# Nanobody mutations at the surface of UPF0235 protein A2227_04950

The target was UPF0235 protein A2227_04950 from the Patescibacteria group, in a sequence that may represent one domain. Its binding site spanned several strands, their neighbouring loops and an adjacent helix. The binder was a nanobody (VHH), numbered here sequentially along the chain rather than by an antibody scheme.

Target sequence: MLSEFKKQLAEKKELYLRLKIRPGAGANKIKEIMSDDTVKIDIAAAPVKGKANDELAKFLAREFSVPRKNVIILSGAADKTKLVKILTKL

Starting nanobody: QVQLVESGGGLVQAGGSLRLSCAASGITSSNYIMGWYRQAPGKERELVAGIDTGTGIPYYADSVKGRFTISRDNAKNTVYLQMNSLKPEDTAVYYCAALEFRRFQKGYWGQGTQVTVSS

Co-folded model of the target and the binder:
């Protein structure tokens, strides 16, 4: 459930997410929040490096109501496990 | 309570090397990120490097890739930033930062250490 993450973004203006990504899915979907707070996400994009990352950034921007440029992949751009920073507009 | 203590800053000539250390105490989770930010006069604080302790994966700003290496001592909650091939534009106050992944994320900052690179 993303509600606590959305609350933190609103209060602190930034949010870090550790993600586990499954590309090639039929739809973009939040699958599960693991016990270590890793968020599993299905991404409706081919498992081709740039496409899955672009679709992920778009999906998260919509979920958190921020511009796409405010979703920053910090690590794991070529990996299924990614660290992402989300910022609100200042 | 979490405390971050930086060390290793100083004055170095361009092309030289420095190694920064950051010791963390009071972190109760094994699920955290540690890393380094820097702030030059008149500029915003910017990411330099970090490491996700849950995955072991480091990350770097483009401006330091290939020159800086972040590492950690798993036994001590300590991270190191090896800074090689230093340039005058690396001159800044370097801050250690930590982020615990809890139900509500919690961030911490050190006091900063000055790095000055002369030509």
């Amino acid at each position: 459930m993303l509600s606590e993450f959305k609350k933190q973004l609103a209060e602190k203006k930034e949010l870090y997410l550790r993600l586990k990504i499954r590309p090639g899915a039929g739809a973009n979907k939040i699958k599960e929040i693991m016990s270590d707070d890793t968020v599993k996400i299905d991404i409706a994009a081919a498992p081709v490096k740039g496409k899955a990352n672009d679709e992920l950034a778009k999906f998260l921007a919509r979920e958190f109501s921020v511009p796409r440029k405010n979703v920053i992949i910090l690590s794991g751009a070529a990996d299924k496990t990614k660290l992402v920073k989300i910022l609100t507009k200042l | 309570q979490v405390q971050l203590v930086e060390s290793g800053g100083g004055l170095v000539q361009a092309g030289g090397s420095l190694r920064l250390s950051c010791a963390a105490s009071g972190i109760t989770s094994s699920n955290y990120i540690m890393g380094w930010y820097r702030q030059a006069p008149g500029k915003e604080r910017e990411l330099v490097a970090g490491i996700d302790t849950g995955t072991g994966i480091p990350y770097y700003a483009d401006s330091v890739k290939g020159r800086f290496t972040i590492s950690r001592d798993n036994a001590k909650n300590t991270v190191y930033l090896q800074m090689n091939s230093l340039k005058p534009e690396d001159t800044a106050v370097y801050y250690c930062a930590a982020l615990e992944f809890r139900r509500f994320q919690k961030g911490y900052w050190g006091q900063g250490t000055q790095v000055t690179v002369s030509s």

All structures and outcomes were computed, and none was confirmed by experiment. Each trial mutated the running best and was compared with it.

In the starting model, binder I33, L99 and F101 lay against target Y16, while binder Y59 covered target L74 and L83. Target R18 formed a salt bridge with binder D52 and a hydrogen bond with binder N31. Binder R103 and Q105 reached the helix.

## CDR2 and CDR3 across the strands

Trial 1 introduced I57L in CDR2 and F101M in CDR3, which together were predicted to strengthen binding. Binder M101 kept the phenylalanine's contacts with target Y16, R18 and L83 and added L17, perhaps because a flexible chain followed the strand more closely than a ring. Position 57 remained peripheral, grazing target S75 and now G76, and binder R103 gained a salt bridge to target D37. Both mutations entered the running best.

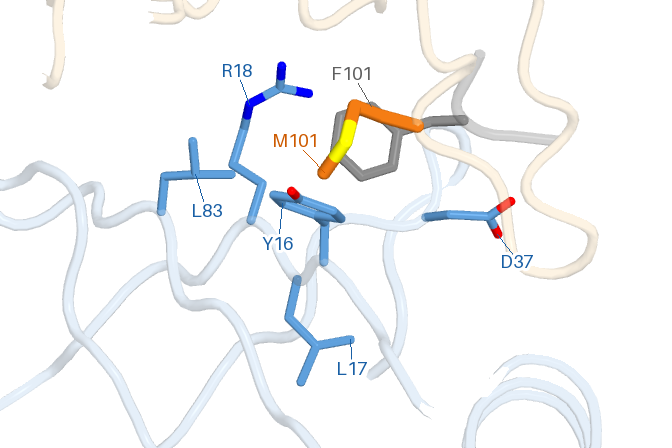
Binder F101M near target Y16, L17, R18 and L83, with the old side chain gray, the new one orange and target residues blue. The close-ups each come from a single predicted structure, whose polar contacts are dashed; the description keeps to bonds found in a majority of the models.

In trial 2, L57Y and Y59F, both in CDR2, left predicted binding about the same. Binder Y57 reached target D79 and hydrogen-bonded to it, while F59 retained target L74 and L83 and added S75. The hydroxyl at 59 therefore seemed dispensable, although opposing effects could have cancelled. The running best was unchanged.

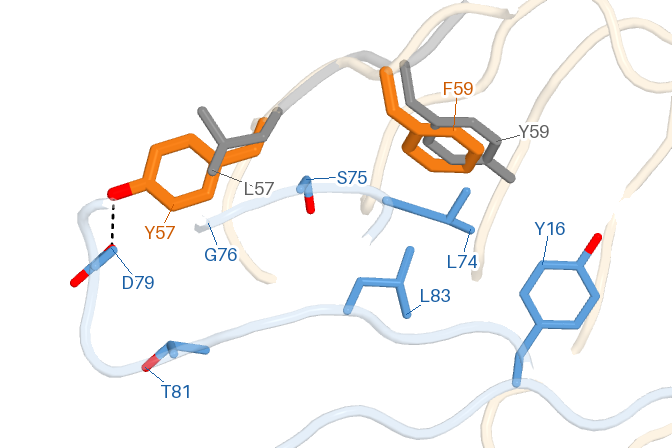
Binder L57Y and Y59F near target L74, S75, D79 and L83.

## The neighbourhood of target R18

Trial 3 paired Y32E in CDR1 with D52Y in CDR2 and was predicted to weaken binding greatly. The variant could not be placed reliably on the target. Binder Y32 had only brushed target R18, whereas D52 had paired with its positive charge. Losing that salt bridge to a bulky, neutral ring was a plausible cause, and the pair was dropped.

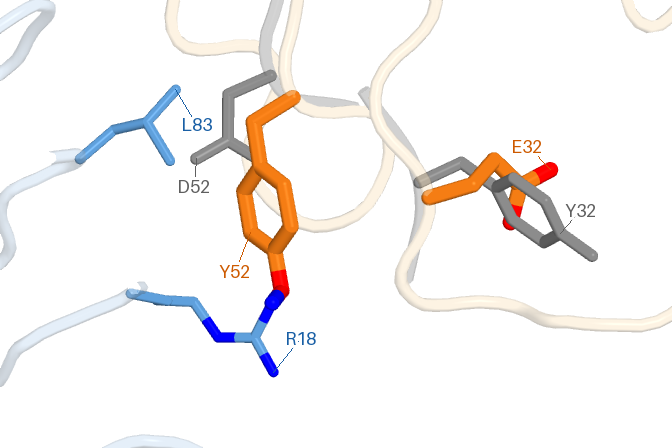
Binder Y32E and D52Y near target R18 and L83.

Trial 4 made G54L in CDR2 and R102N in CDR3, and predicted binding strengthened. Glycine had hardly reached target R18, but leucine rested against both R18 and D36, probably filling unused space. Binder N102, like the arginine, only skimmed target F5 and D37. Nearby, binder F104 gained a backbone hydrogen bond to target K12, and Q105 traded packing and a backbone bond with target Q8 for contact with L15. Binder R103 stopped packing against target D37. This became the running best.

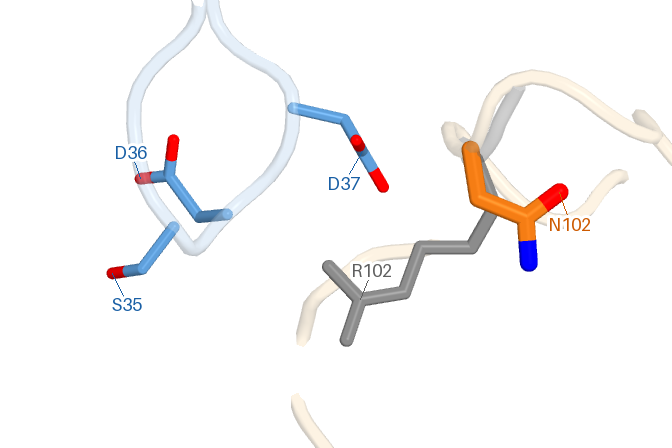
Binder R102N near target S35, D36 and D37.

Trial 5, D52Y with F104T in CDR3, was predicted to weaken binding sharply and was discarded. No dependable bound arrangement emerged. Binder F104 had bonded to target Q8 and K12 through its backbone, which threonine could in principle also do. Suspicion thus fell mainly on the lost salt bridge between binder D52 and target R18.

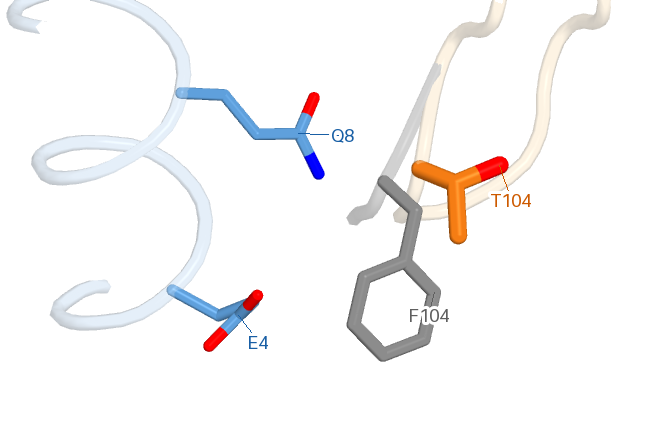
Binder F104T near target E4 and Q8.

For trial 6, N31E in CDR1 and R103Y in CDR3 were predicted to weaken binding severely. Binder N31 had hydrogen-bonded to target R18 and the backbone of D36. Glutamate lost those bonds and brought a negative charge close to target D36 and D37, suggesting repulsion. Binder Y103 still lay against target E4 and F5, though without arginine's positive charge. Neither mutation was kept.

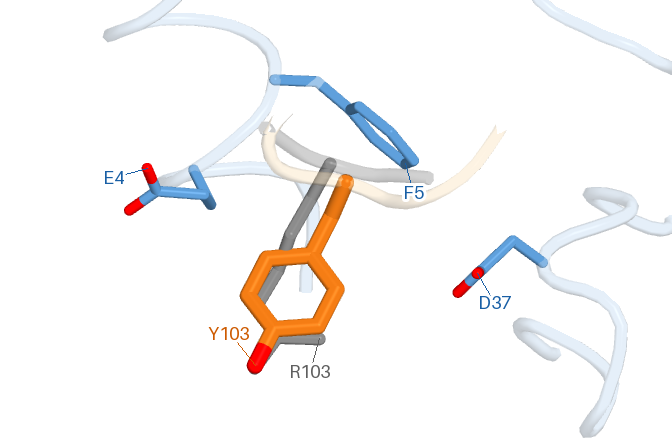
Binder R103Y near target E4, F5 and D37.

Trial 7 combined I33P in CDR1 with L54I, and predicted binding weakened greatly. The model settled on no trustworthy complex. Binder I33 had sat against target Y16 and L83, and L54 against R18 and D36. Proline, which restricts the backbone and lacks an amide hydrogen, may have distorted a hydrophobic support, while isoleucine was the milder substitution. The running best stood.

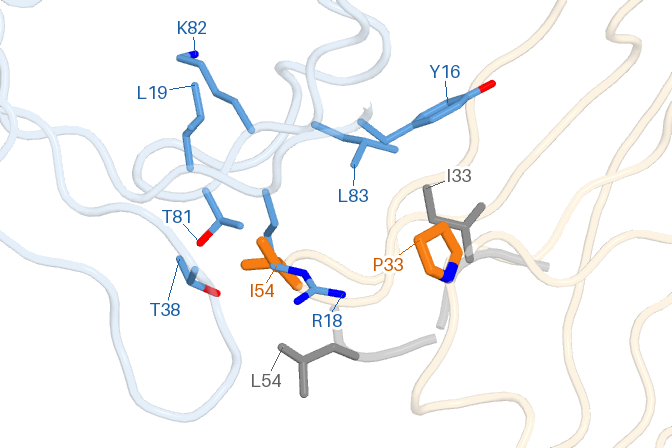
Binder I33P and L54I, overlaid on the earlier design's pose, near target Y16, R18 and L83.

Much weaker binding was predicted in trial 8 for D52Y with Y59K. The binder's position was again uncertain. Besides removing the acidic partner of target R18, this pair put a charged lysine where an aromatic ring had covered hydrophobic target L74 and L83. Either change could have been costly, and both were rejected.

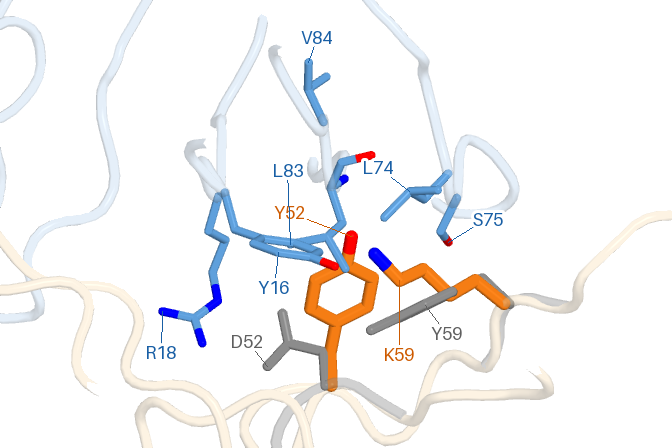
Binder D52Y and Y59K, overlaid on the earlier design's pose, near target R18, L74 and L83.

Trial 9 restored two starting residues, L54G and M101F, and was predicted to weaken binding. Glycine gave up the leucine's packing against target R18 and D36. Binder F101 touched target Y16, L17 and R18, as methionine had, and also L83, so the gap at 54 was the more visible loss. The running best retained L54 and M101.

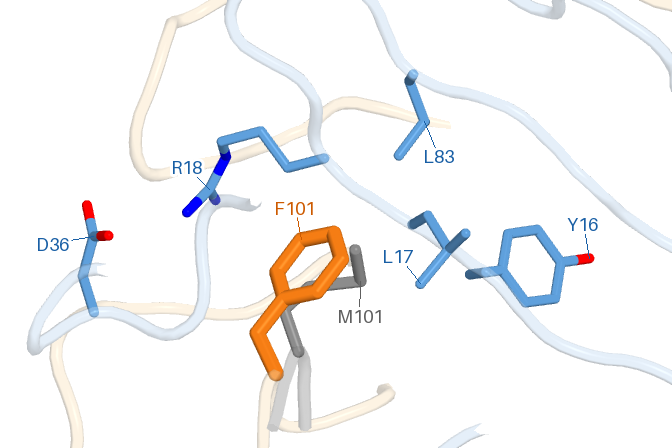
Binder M101F near target Y16, L17, R18 and L83.

## CDR3 beside the helix, with CDR1 and CDR2

With L54F and F104S, trial 10 was predicted to weaken binding. Binder F54 met target R18 but not D36, hinting that a flat ring fitted less well than a branched aliphatic chain. Binder S104 preserved the backbone bonds to target Q8 and K12, although removing its ring may have altered the loop: binder Q105 moved from target L15 toward Q8. The pair was set aside.

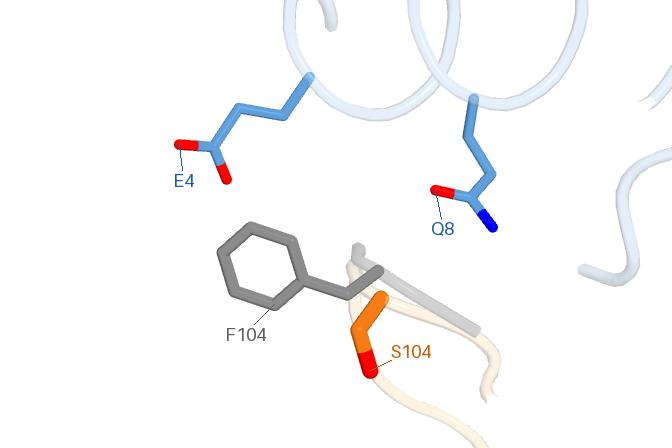
Binder F104S near target E4 and Q8.

Trial 11 placed R103K and Q105L in CDR3, and a large weakening of binding was predicted. Binder R103 had rested against target E4 and F5, whereas lysine merely grazed Q8. Binder Q105 had bonded to target K12 and the backbone of Y16 while contacting L15 and Y16. Leucine, which has no polar side-chain group, lay against target Q8 alone. Binder F104 also lost its bond to target K12. The loop seemed to have lost much of its grip, and the variant was abandoned.

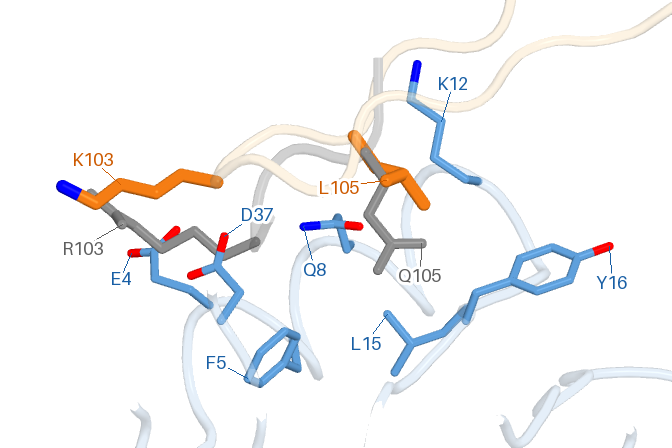
Binder R103K and Q105L near target E4, F5, Q8, K12 and Y16.

In trial 12, Y32H and D52H were predicted to weaken binding markedly, and no convincing complex formed. Binder Y32 had made no consistent target contact. Histidine at 52, though polar, could not supply aspartate's negative charge to target R18, which was the likelier problem. Neither mutation carried forward.

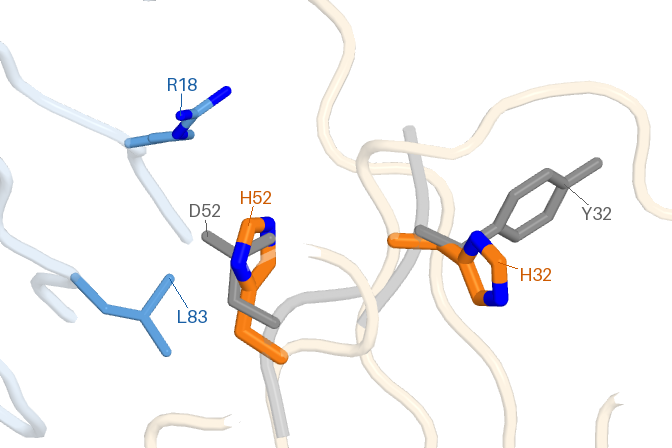
Binder Y32H and D52H near target R18 and L83.

Trial 13 brought together N31I, N102Q and F104L, and predicted binding weakened greatly. Binder I31 lost the hydrogen bonds to target R18 and D36, and L104 only brushed target Q8 and K12. Binder Q102 gained packing against target F5 and bonds to Q8 and D37, but neighbouring M101 lost target Y16, L17 and R18. The new contacts apparently could not repay those lost along the strand, and the running best remained.

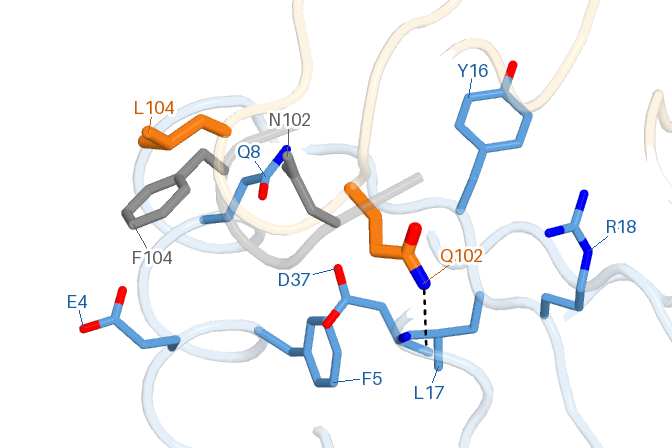
Binder N102Q and F104L near target F5, Q8, Y16, R18 and D37.

## The CDR loops along the strand face

Trial 14, D52G with L54I, was predicted to weaken binding drastically, with the docking left unresolved. Glycine removed the salt bridge to target R18 without adding bulk, so crowding alone seemed unlikely to explain the results at binder position 52. The effect of exchanging the leucine beside target R18 and D36 could not be separated out. Both were discarded.

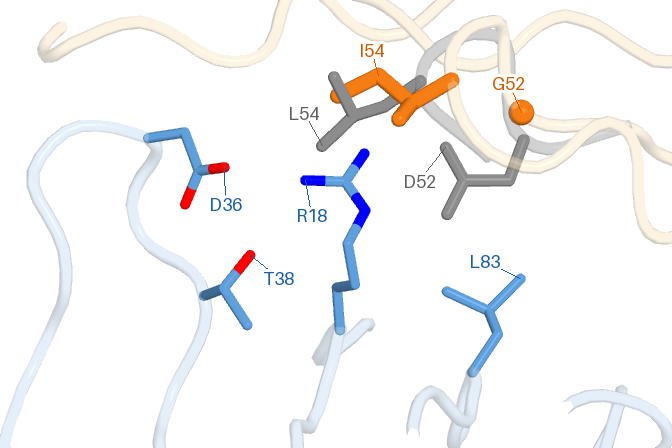
Binder D52G and L54I, overlaid on the earlier design's pose, near target R18 and D36.

Stronger binding was predicted in trial 15 for S30R in CDR1 with M101I. Neither residue at 30 engaged the target consistently, so contacts did not explain any role there. Binder I101 held target Y16 and R18, while N102 took over L17 and formed a backbone-to-backbone hydrogen bond with Y16. Isoleucine favors extended backbones and may have encouraged this strand-like pairing. Binder N31 gained a bond to target D37, although binder R103 left target E4 and F5 and binder F104 lost target K12. The pair joined the running best.

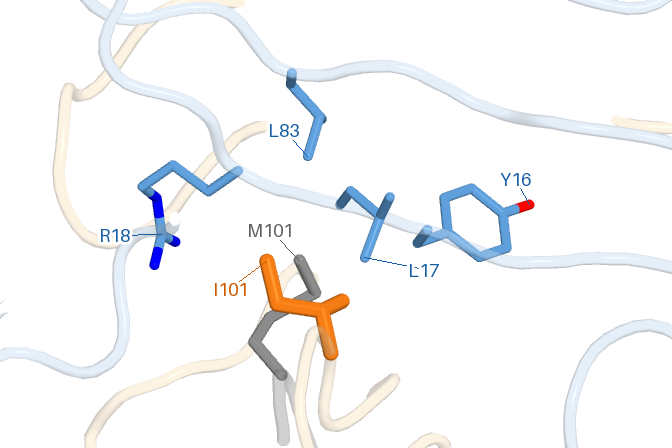
Binder M101I near target Y16, L17, R18 and L83.

Trial 16 applied L54I, L57F and F104Y, which were predicted to strengthen binding. Binder F57 lay against target G76 and D79, which leucine had only skimmed, probably extending the covered surface. Binder I54 maintained contact with target R18, suggesting that its partner mutations had driven the losses in trials 7 and 14. Binder Y104 remained marginal at target Q8. Binder T55 gained target T81, and contact with target D37 shifted from binder N31 to N102. All three mutations were kept.

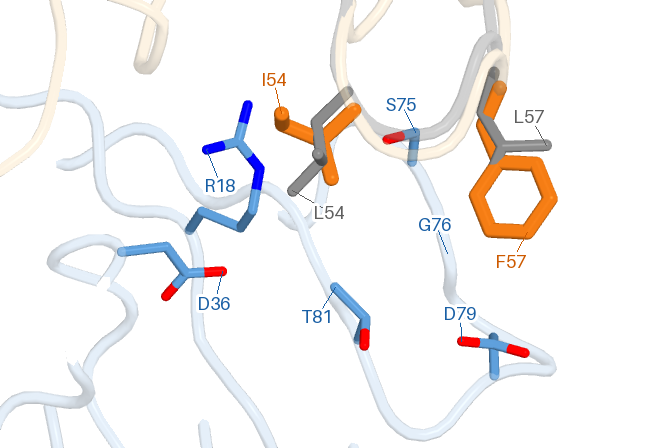
Binder L54I and L57F near target R18, G76, D79 and T81.

## What this target wants from a binder

The overall best came from trial 16 and differed from the start by S30R, G54I, I57F, F101I, R102N and F104Y. It was predicted to bind far more strongly than the starting nanobody, with moderate confidence in the modelled interface.

Final nanobody: QVQLVESGGGLVQAGGSLRLSCAASGITSRNYIMGWYRQAPGKERELVAGIDTITGFPYYADSVKGRFTISRDNAKNTVYLQMNSLKPEDTAVYYCAALEINRYQKGYWGQGTQVTVSS

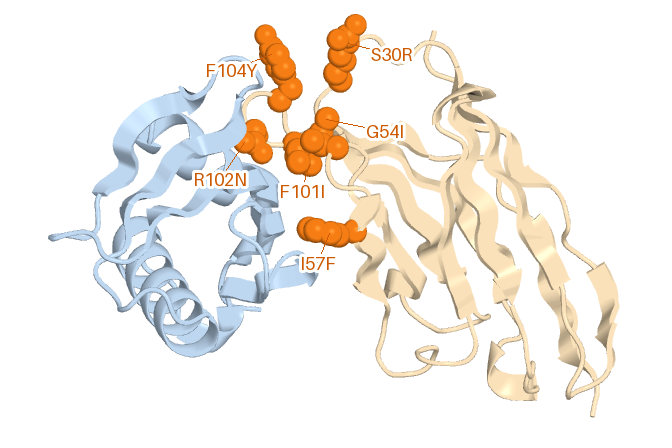
The final complex, with the target pale blue, the binder pale orange and side chains that differ from the start as orange spheres.

Because mutations always came in groups, preferences at single positions remained inferences. The predictions most consistently favored surrounding target R18 with an acidic binder D52, a neutral hydrogen-bonding N31, and leucine or isoleucine at 54. They favored hydrophobic cover for target Y16 from binder I33, L99 and an aliphatic residue at 101. An aromatic ring suited binder 59, over target L74 and L83, and another was accommodated at 57, beside target G76 and D79. In CDR3, binder N102 and Q105 supplied hydrogen bonds to the backbone of the target's Y16 strand, with R103 and Q105 also reaching the helix.

The predictions disfavored every variant that gave up binder D52, as well as those with an acidic residue near target D36 and D37, proline at binder 33, lysine at 59, or hydrophobic replacements for N31 and Q105.